Engineer: The target is an M48 family metallopeptidase from an uncultured Alistipes species, possibly just one domain of it: RAALPPQLDPREEREQTEALRRAAQADLPPRIERLARQKGLRYAGLTIRAARTKWGSCSGRNTISLNLYLMTLPEHLRDFVILHELCHTVHHDHSPRFHALLDRLTGGREKELARELKRFAIRG

The binder is a nanobody, numbered sequentially along its chain: QVQLQESGGGLVQPGGSLRLSCAASGRTSGTYAWGWFRQAPGKGREFVASITLLVGNTDYTDSVKGRFTISRDNAKNTMYLQMNNLKPEDTATYYCARVKSVNARVSPGDEAHWGQGTQVTVSS

Co-folded model of the target and the binder:
Amino acid sequence: RAALPPQLDPREEREQTEALRRAAQADLPPRIERLARQKGLRYAGLTIRAARTKWGSCSGRNTISLNLYLMTLPEHLRDFVILHELCHTVHHDHSPRFHALLDRLTGGREKELARELKRFAIRG
Amino acid sequence: QVQLQESGGGLVQPGGSLRLSCAASGRTSGTYAWGWFRQAPGKGREFVASITLLVGNTDYTDSVKGRFTISRDNAKNTMYLQMNNLKPEDTATYYCARVKSVNARVSPGDEAHWGQGTQVTVSS
């Protein structure tokens, strides 16, 4: 880490992370509720946490976990991640049926949005 | 209250390069990203590039992708824009911004602290 570009000092990092957490707690619950309603999908619960490797996840019991770092993404990608996790309440894999559903829910834009999302880093 | 000072603008031939800097001083709490914007004569201010403070996610307007690189040095509280392969259409006043939104894609309407601008002129 001494060979990497300087990062925020620990105090600033905590302040930035807590601001993201507060923003996520205000934005993500009503956002997933709206998207689920609009798309006719249901989920069993929501947790918001910091994660290093995933934007979100969905358990076998349909509890969705969303990464607070979603708040660093443009809204349309935030929506895309949420739709991705909501599709896992129907298909718990990445089969052709999962991709067909996600593509339908995104108006035919699944591949475009997935490619765009790859441009963004996750931090956790 | 943050104060922002841009530097590095100038006159350059097409195909040339410039490196812009923006140094922040004063109180920076409550801001979450850096942005570069530009304004050509007779036009509105447009987004060029952004980088988030904590995560380092970058975004670029399409016309500069592959030619411009935004970076930051958090220890020096400074942001940079490396501009390569400059074109006459890049001619504008370039403004740095420290943005209060946690959003990766910032807009001219977002609450922000602005610098005074530095002129970039690309001319034969």
């Amino acid at each position: 880490r001494a060979a990497l570009p300087p990062q925020l000092d620990p105090r600033e990092e905590r302040e930035q992370t807590e601001a993201l957490r507060r923003a996520a707690q205000a934005d993500l619950p009503p956002r997933i509720e709206r998207l689920a309603r609009q798309k006719g999908l249901r989920y069993a619960g929501l947790t918001i946490r910091a994660a290093r490797t995933k934007w979100g996840s969905c358990s076998g019991r349909n509890t969705i976990s969303l990464n607070l770092y979603l708040m660093t993404l443009p809204e349309h990608l935030r929506d895309f991640v949420i739709l991705h996790e909501l599709c896992h309440t129907v298909h718990h894999d990445h089969s052709p049926r999962f991709h067909a559903l996600l593509d339908r829910l995104t108006g035919g834009r699944e591949k475009e949005l997935a490619r765009e999302l790859k441009r963004f880093a996750i931090r956790g | 209250q943050v104060q922002l000072q841009e530097s590095g603008g100038g006159l350059v031939q097409p195909g040339g390069s410039l490196r812009l800097s923006c140094a922040a001083s004063g109180r920076t709490s409550g801001t979450y990203a850096w942005g570069w914007f530009r304004q050509a004569p007779g036009k509105g201010r447009e987004f060029v590039a952004s980088i988030t403070l904590l995560v380092g996610n970058t975004d670029y307007t399409d016309s500069v992708k592959g030619r411009f690189t935004i970076s930051r040095d958090n220890a020096k509280n400074t942001m940079y824009l490396q501009m390569n392969n400059l074109k006459p259409e890049d001619t504008a006043t370039y403004y740095c911004a420290r943005v209060k939104s946690v959003n990766a894609r910032v807009s001219p309407g977002d609450e922000a602290h602005w610098g005074q601008g530095t002129q970039v002129t690309v001319s034969s």

How does it sit?

Analyst: All structures and outcomes here come from computational prediction, and real binding may differ. CDR1 and CDR2 meet a target helix around Q16, which hydrogen-bonds to the backbone of binder T31. CDR2 also reaches target Y69 and T72 and the C-terminal loop from F120 to R123. In CDR3, V102 touches target L20 and A104 touches target L73, while the framework rests against target P6 and L8.

Engineer: The first trial is V55→I/N57→Y/D59→E, in CDR2. V55 lies against target Y69, T72, A121 and R123. N57 touches target F120 and hydrogen-bonds to T72 and the A121 backbone. D59 has no steady partner.

Analyst: The calculation strongly disfavors this combination and cannot place the nanobody reliably. Larger side chains may crowd the target's C-terminal loop, but no single mutation can be blamed.

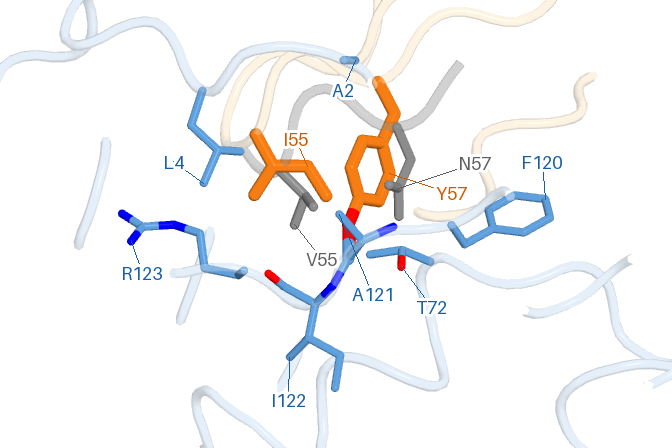
Binder V55→I and N57→Y near target T72 and F120 to R123, with old side chains gray, new ones orange and target residues blue. These views use one predicted model apiece and draw its polar contacts as dashes; the discussion ignores those that don't recur across predictions.

Engineer: What about L54→I? This CDR2 leucine touches target L8, E13, Q16 and Y69.

Analyst: The modelled interaction gets weaker, and the pose becomes uncertain. Isoleucine is equally greasy but branches closer to the backbone, so shape probably matters here.

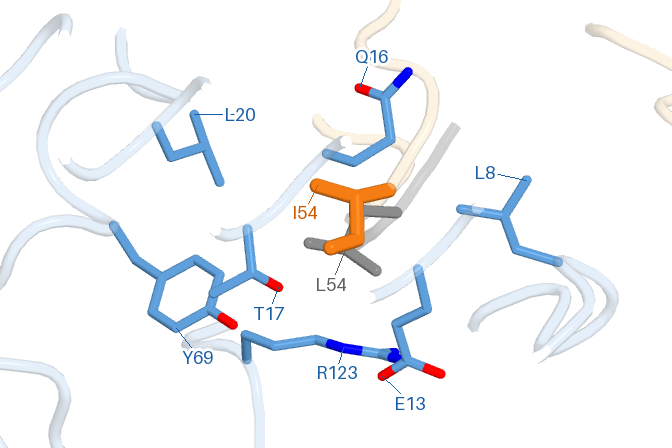
Binder L54→I among target L8, E13, Q16 and Y69.

Engineer: And L54→F, putting an aromatic ring among those same target residues?

Analyst: That is expected to reduce affinity sharply. No dependable binding arrangement emerges, perhaps because a rigid ring cannot fit the space leucine occupies.

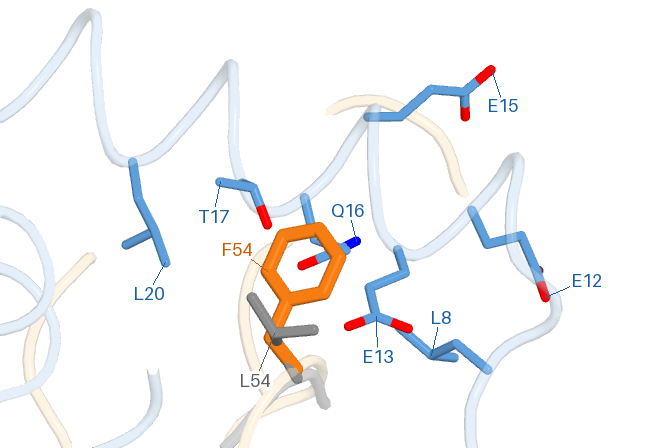
Binder L54→F laid onto the earlier design's pose, near target L8, E13 and Q16.

Engineer: In CDR1, Y32 rests against target Q16 and A19. What does Y32→R do?

Analyst: The modelled interaction gets much weaker, with no trustworthy pose. A flexible, charged chain may be a poor substitute for a ring lying against this helix.

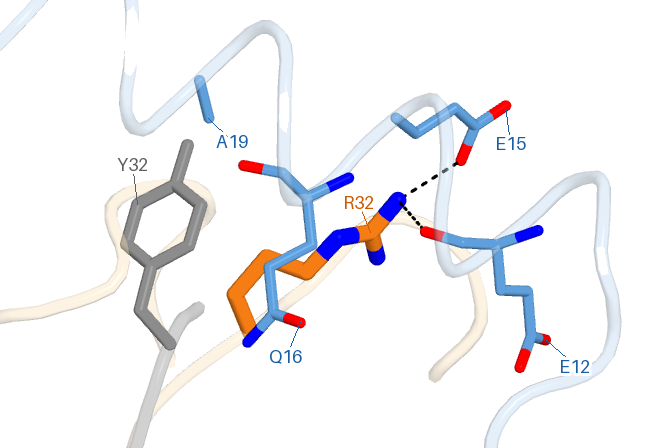
Binder Y32→R beside target E15, Q16 and A19.

Engineer: Next is T52→P, at a CDR2 threonine that touches target T72.

Analyst: It is heavily disfavored by the calculation, which leaves the nanobody's placement unresolved. Proline restricts the backbone and removes its amide hydrogen, which could distort CDR2.

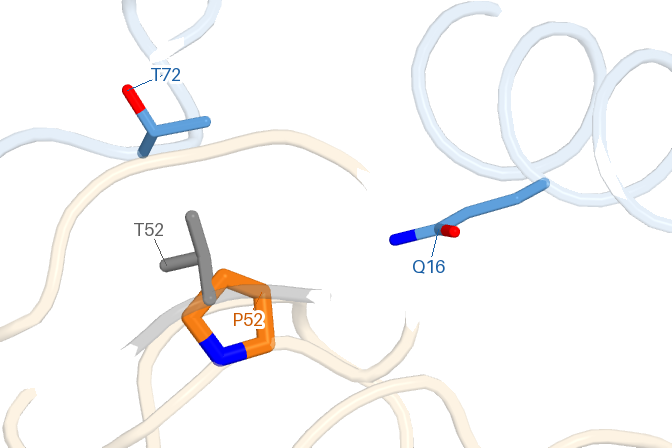
Binder T52→P with target Q16 and T72.

Engineer: How does L54→W fare, at the leucine between target L8, E13, Q16 and Y69?

Analyst: A large loss of affinity is predicted, again without a reliable pose. Taken with isoleucine and phenylalanine, this suggests the site suits leucine's particular size and branching. The starting design remains the current lead.

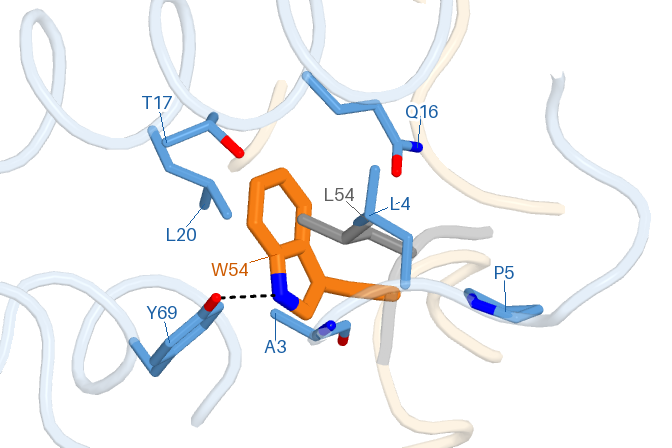
Binder L54→W near target Q16, L20 and Y69.

Engineer: Take V55→N alone. The valine makes nonpolar contact with target Y69, T72, A121 and R123.

Analyst: The modelled interaction gets stronger, and this becomes the current lead. N55 stays against target Y69, T72 and R123 and adds hydrogen bonds to T72 and the backbone of A121 and I122. Its amide probably satisfies polar groups that valine can only cover. The pose shifts too: binder Y32 leaves target Q16 and gains L20 and M71, while binder L54 and N74 lose target L8.

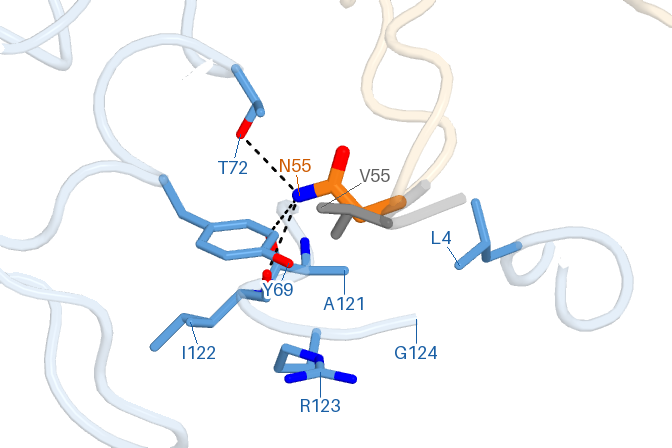
Binder V55→N beside target Y69, T72 and A121 to G124.

Engineer: What happens with L53→Y, where the CDR2 leucine touches target Q16?

Analyst: Predicted affinity falls, so leucine stays. Tyrosine touches the same Q16 and finds no new partner. Its bulk may be awkward here, though the contacts don't explain the loss.

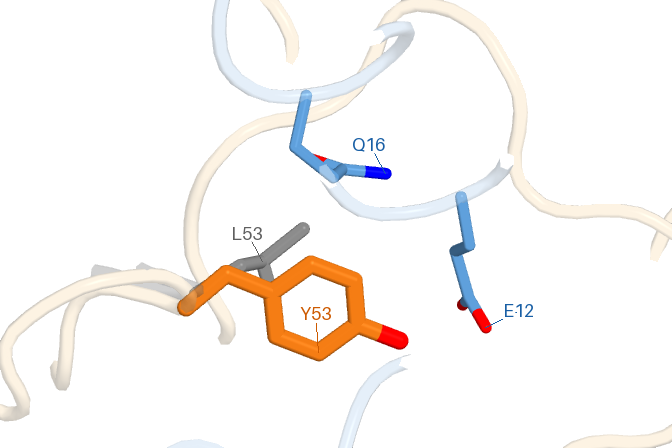
Binder L53→Y next to target E12 and Q16.

Engineer: Now Y32→H/V102→F/N103→S. Y32 currently covers target A19, L20, A23 and M71. In CDR3, V102 has no steady contact in this pose, and N103 only grazes target E75 and R78.

Analyst: The calculation favors the set, and all three enter the current lead. F102 takes over the hydrophobic patch that Y32 covered, H32 hydrogen-bonds to target Q16, and S103 bonds to the backbone of target L73. As the pose shifts, binder T52 and N57 lose target T72, and N57 settles against A121. The gain plausibly comes from covering the patch while also satisfying polar groups, but this trial cannot divide the credit.

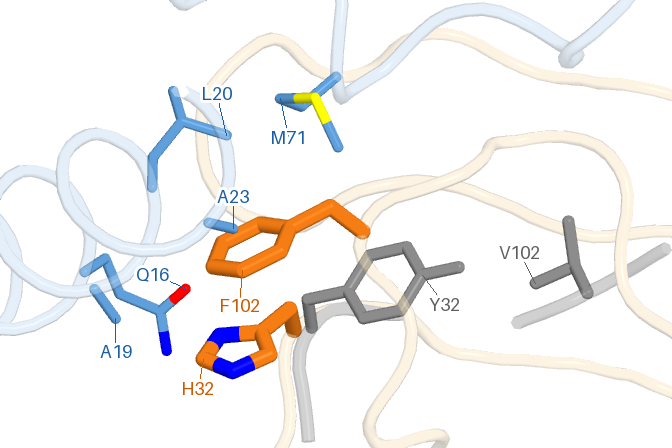
Binder V102→F and Y32→H, with the old binder laid onto the new pose, beside target Q16, A19, L20, A23 and M71.

Engineer: A104 in CDR3 makes a backbone-to-backbone hydrogen bond with target T72. What about A104→V?

Analyst: It is expected to enhance affinity and is carried forward. Valine keeps that bond and reaches target P74 and F120, probably burying nonpolar surface that alanine is too short to cover.

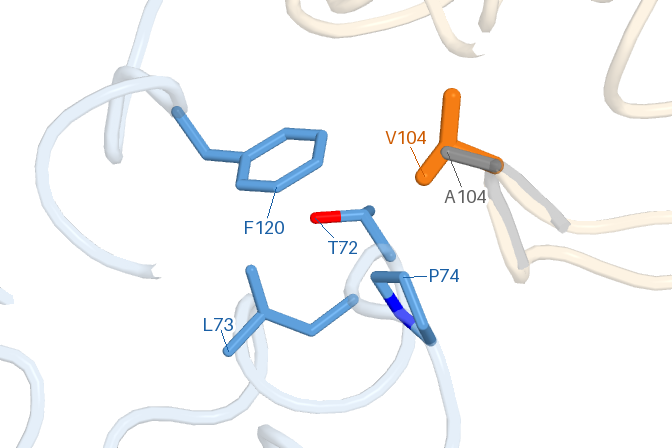
Binder A104→V among target T72, L73, P74 and F120.

Engineer: Suppose we apply N55→V to the current lead. N55 touches target Y69 and R123 and hydrogen-bonds to T72 and the backbone of A121 and I122.

Analyst: The modelled interaction becomes far weaker, so N55 stays. Valine still fits against target Y69, T72, A121 and R123, but the hydrogen bonds vanish. Asparagine comes out ahead in both backgrounds, which points to those bonds as the reason.

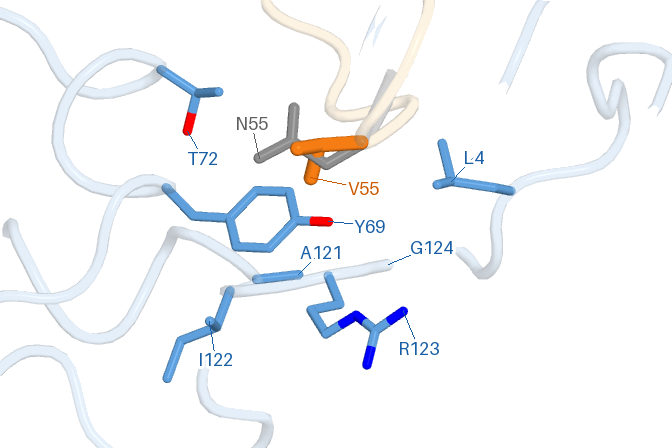
Binder N55→V beside target Y69, T72 and A121 to G124.

Engineer: And L53→I, at the leucine resting on target Q16?

Analyst: Predicted affinity is essentially unchanged, and the current lead keeps leucine. Isoleucine holds Q16 and also touches target L8, to no evident benefit. This position seems to accept a similarly sized aliphatic residue more readily than tyrosine.

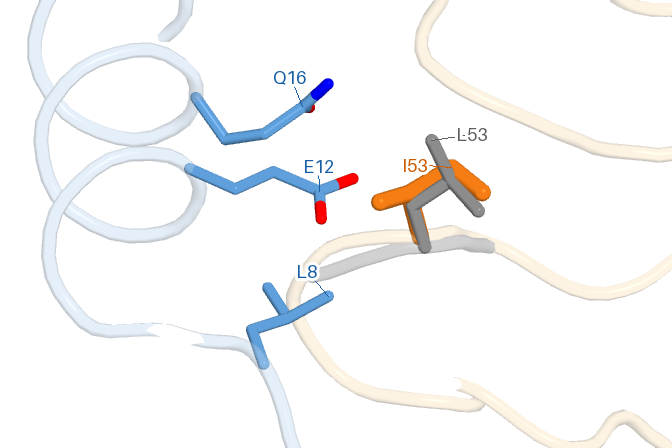
Binder L53→I with target L8, E12 and Q16.

Engineer: What does F102→V do? The ring spans target A19, L20, A23 and M71.

Analyst: The calculation disfavors it. Valine retains target L20 and M71 but loses A19 and A23, and a new contact between binder L54 and target E13 doesn't compensate. This isolates the value of F102, which stays: the patch appears to need a broad side chain.

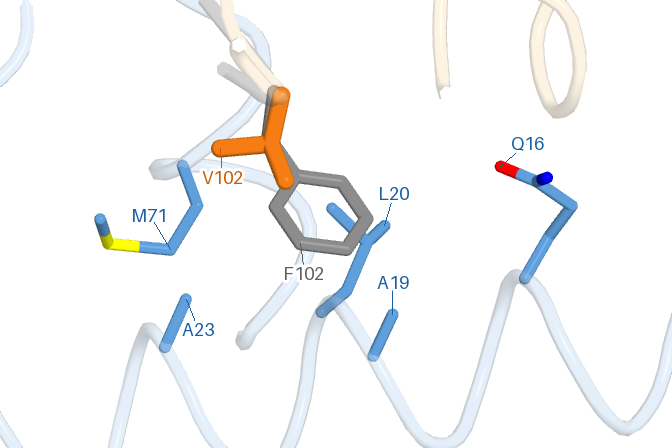
Binder F102→V facing target A19, L20, A23 and M71.

Engineer: Next is R105→P, at a CDR3 arginine lying against target P74.

Analyst: This is expected to reduce affinity greatly. Proline still touches P74, but binder S103 loses its hydrogen bond to the target L73 backbone, now resting against T72, and binder V104 loses its backbone bond to target T72. Proline probably bends this stretch out of register with the target.

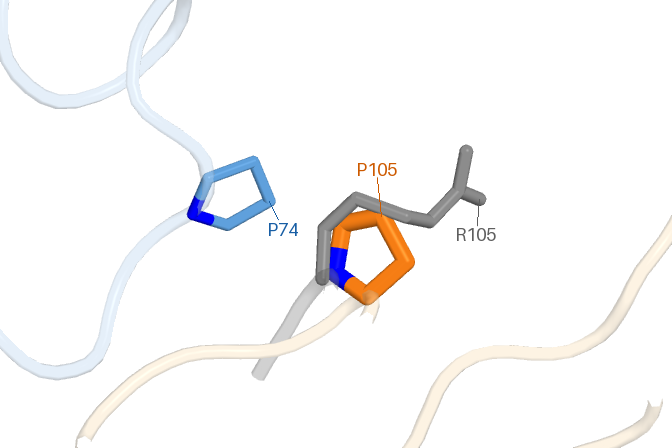
Binder R105→P beside target P74.

Engineer: How about N57→L? N57 now touches target F120 and A121 and hydrogen-bonds to the A121 backbone.

Analyst: The modelled interaction strengthens, and L57 joins the current lead. Leucine gives up the hydrogen bond but contacts target T72 as well as F120 and A121. Hydrophobic burial beside the F120 ring seems worth more here than that bond, in contrast to nearby binder position 55.

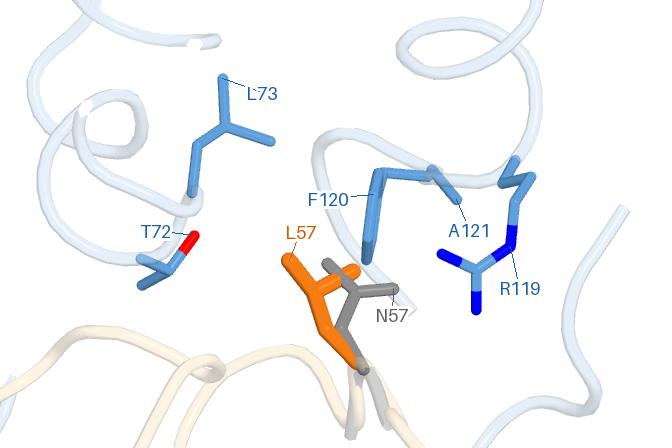
Binder N57→L among target T72, F120 and A121.

Engineer: H32 in CDR1 hydrogen-bonds to target Q16. What comes of H32→N?

Analyst: Affinity is predicted to drop, so histidine is kept. Asparagine only brushes Q16. It can form hydrogen bonds in principle, but may lack the reach or geometry of the imidazole ring.

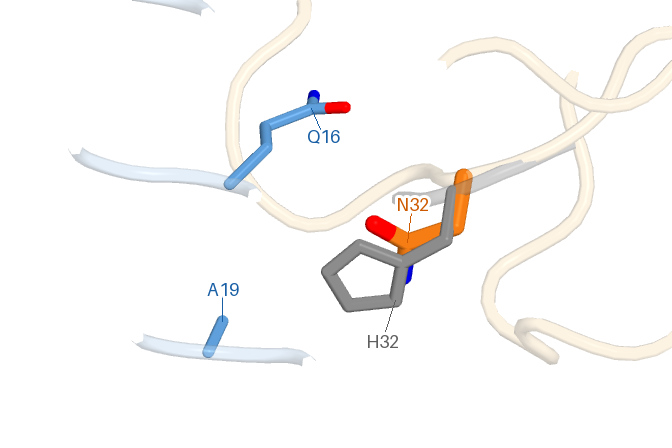
Binder H32→N near target Q16 and A19.

Engineer: Consider L53→I/R98→S/S101→T. L53 touches target Q16, while in CDR3 R98 skims target E12 and S101 has no steady contact.

Analyst: The calculation is about indifferent, and the current lead stands. I53 again touches target L8 and Q16, and neither S98 nor T101 engages the target steadily. Those two positions probably contribute little directly, though offsetting effects can't be excluded.

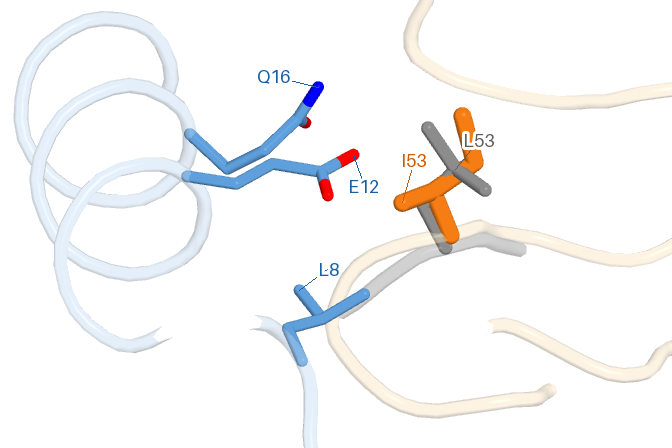
Binder L53→I near target L8, E12 and Q16.

Engineer: And L53→V/F102→L/R105→D? L53 touches target Q16, F102 covers target A19, L20, A23 and M71, and R105 lies against target P74 and forms a salt bridge with E116.

Analyst: The modelled interaction gets much weaker, and no credible pose is found. Aspartate could repel target E116, and leucine may cover the hydrophobic patch less fully than phenylalanine, but the three effects cannot be separated.

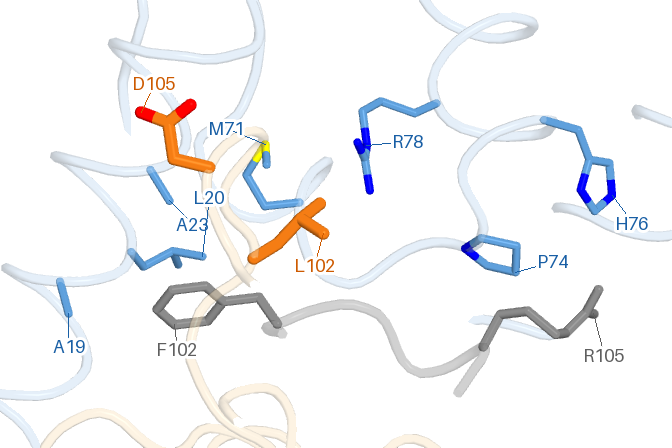
Binder F102→L and R105→D laid onto the earlier design's pose, near target A19, L20, A23, M71 and P74.

Engineer: Which design comes out best overall?

Analyst: The one carrying Y32→H/V55→N/N57→L/V102→F/N103→S/A104→V. The calculation favors it far above the start and is confident about its interface. Its sequence is: QVQLQESGGGLVQPGGSLRLSCAASGRTSGTHAWGWFRQAPGKGREFVASITLLNGLTDYTDSVKGRFTISRDNAKNTMYLQMNNLKPEDTATYYCARVKSFSVRVSPGDEAHWGQGTQVTVSS

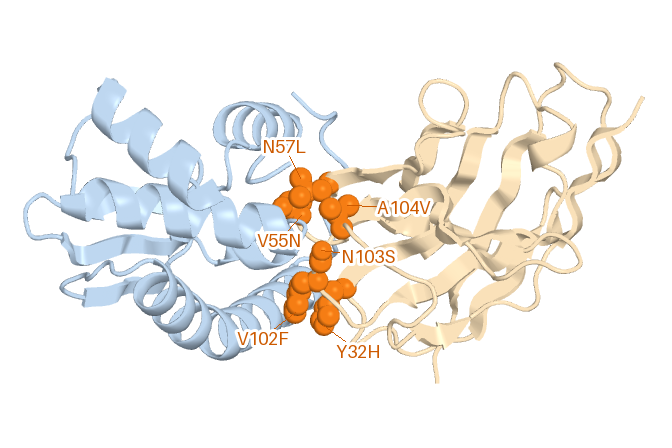
The whole final complex, with the target pale blue, the binder pale orange and the side chains that differ from the start as orange spheres.

Engineer: So what does this target want from a binder?

Analyst: The predictions favor hydrophobic cover with well-placed hydrogen bonds beside it. Target A19, L20, A23 and M71 suit a broad aromatic residue, binder F102. Target Q16 takes hydrogen bonds from binder H32 and the T31 backbone, with leucine or isoleucine alongside at binder position 53 and leucine at 54.

Around target T72 and the C-terminal loop, they favor a small amide at binder position 55, where N55 in the final model bonds to T72 and the backbone of I122 and G124. Target F120 suits aliphatic neighbors, binder L57 and V104. Binder S103 and V104 hydrogen-bond to the target backbone from M71 to L73. Binder R105 and D59 form salt bridges with target E116 and R119 respectively, though no trial isolates the worth of those pairs.

On the binder, the predictions argue against proline at 52 or 105, tyrosine at 53, isoleucine or large aromatics at 54, arginine or asparagine at 32, and valine at 55 or 102.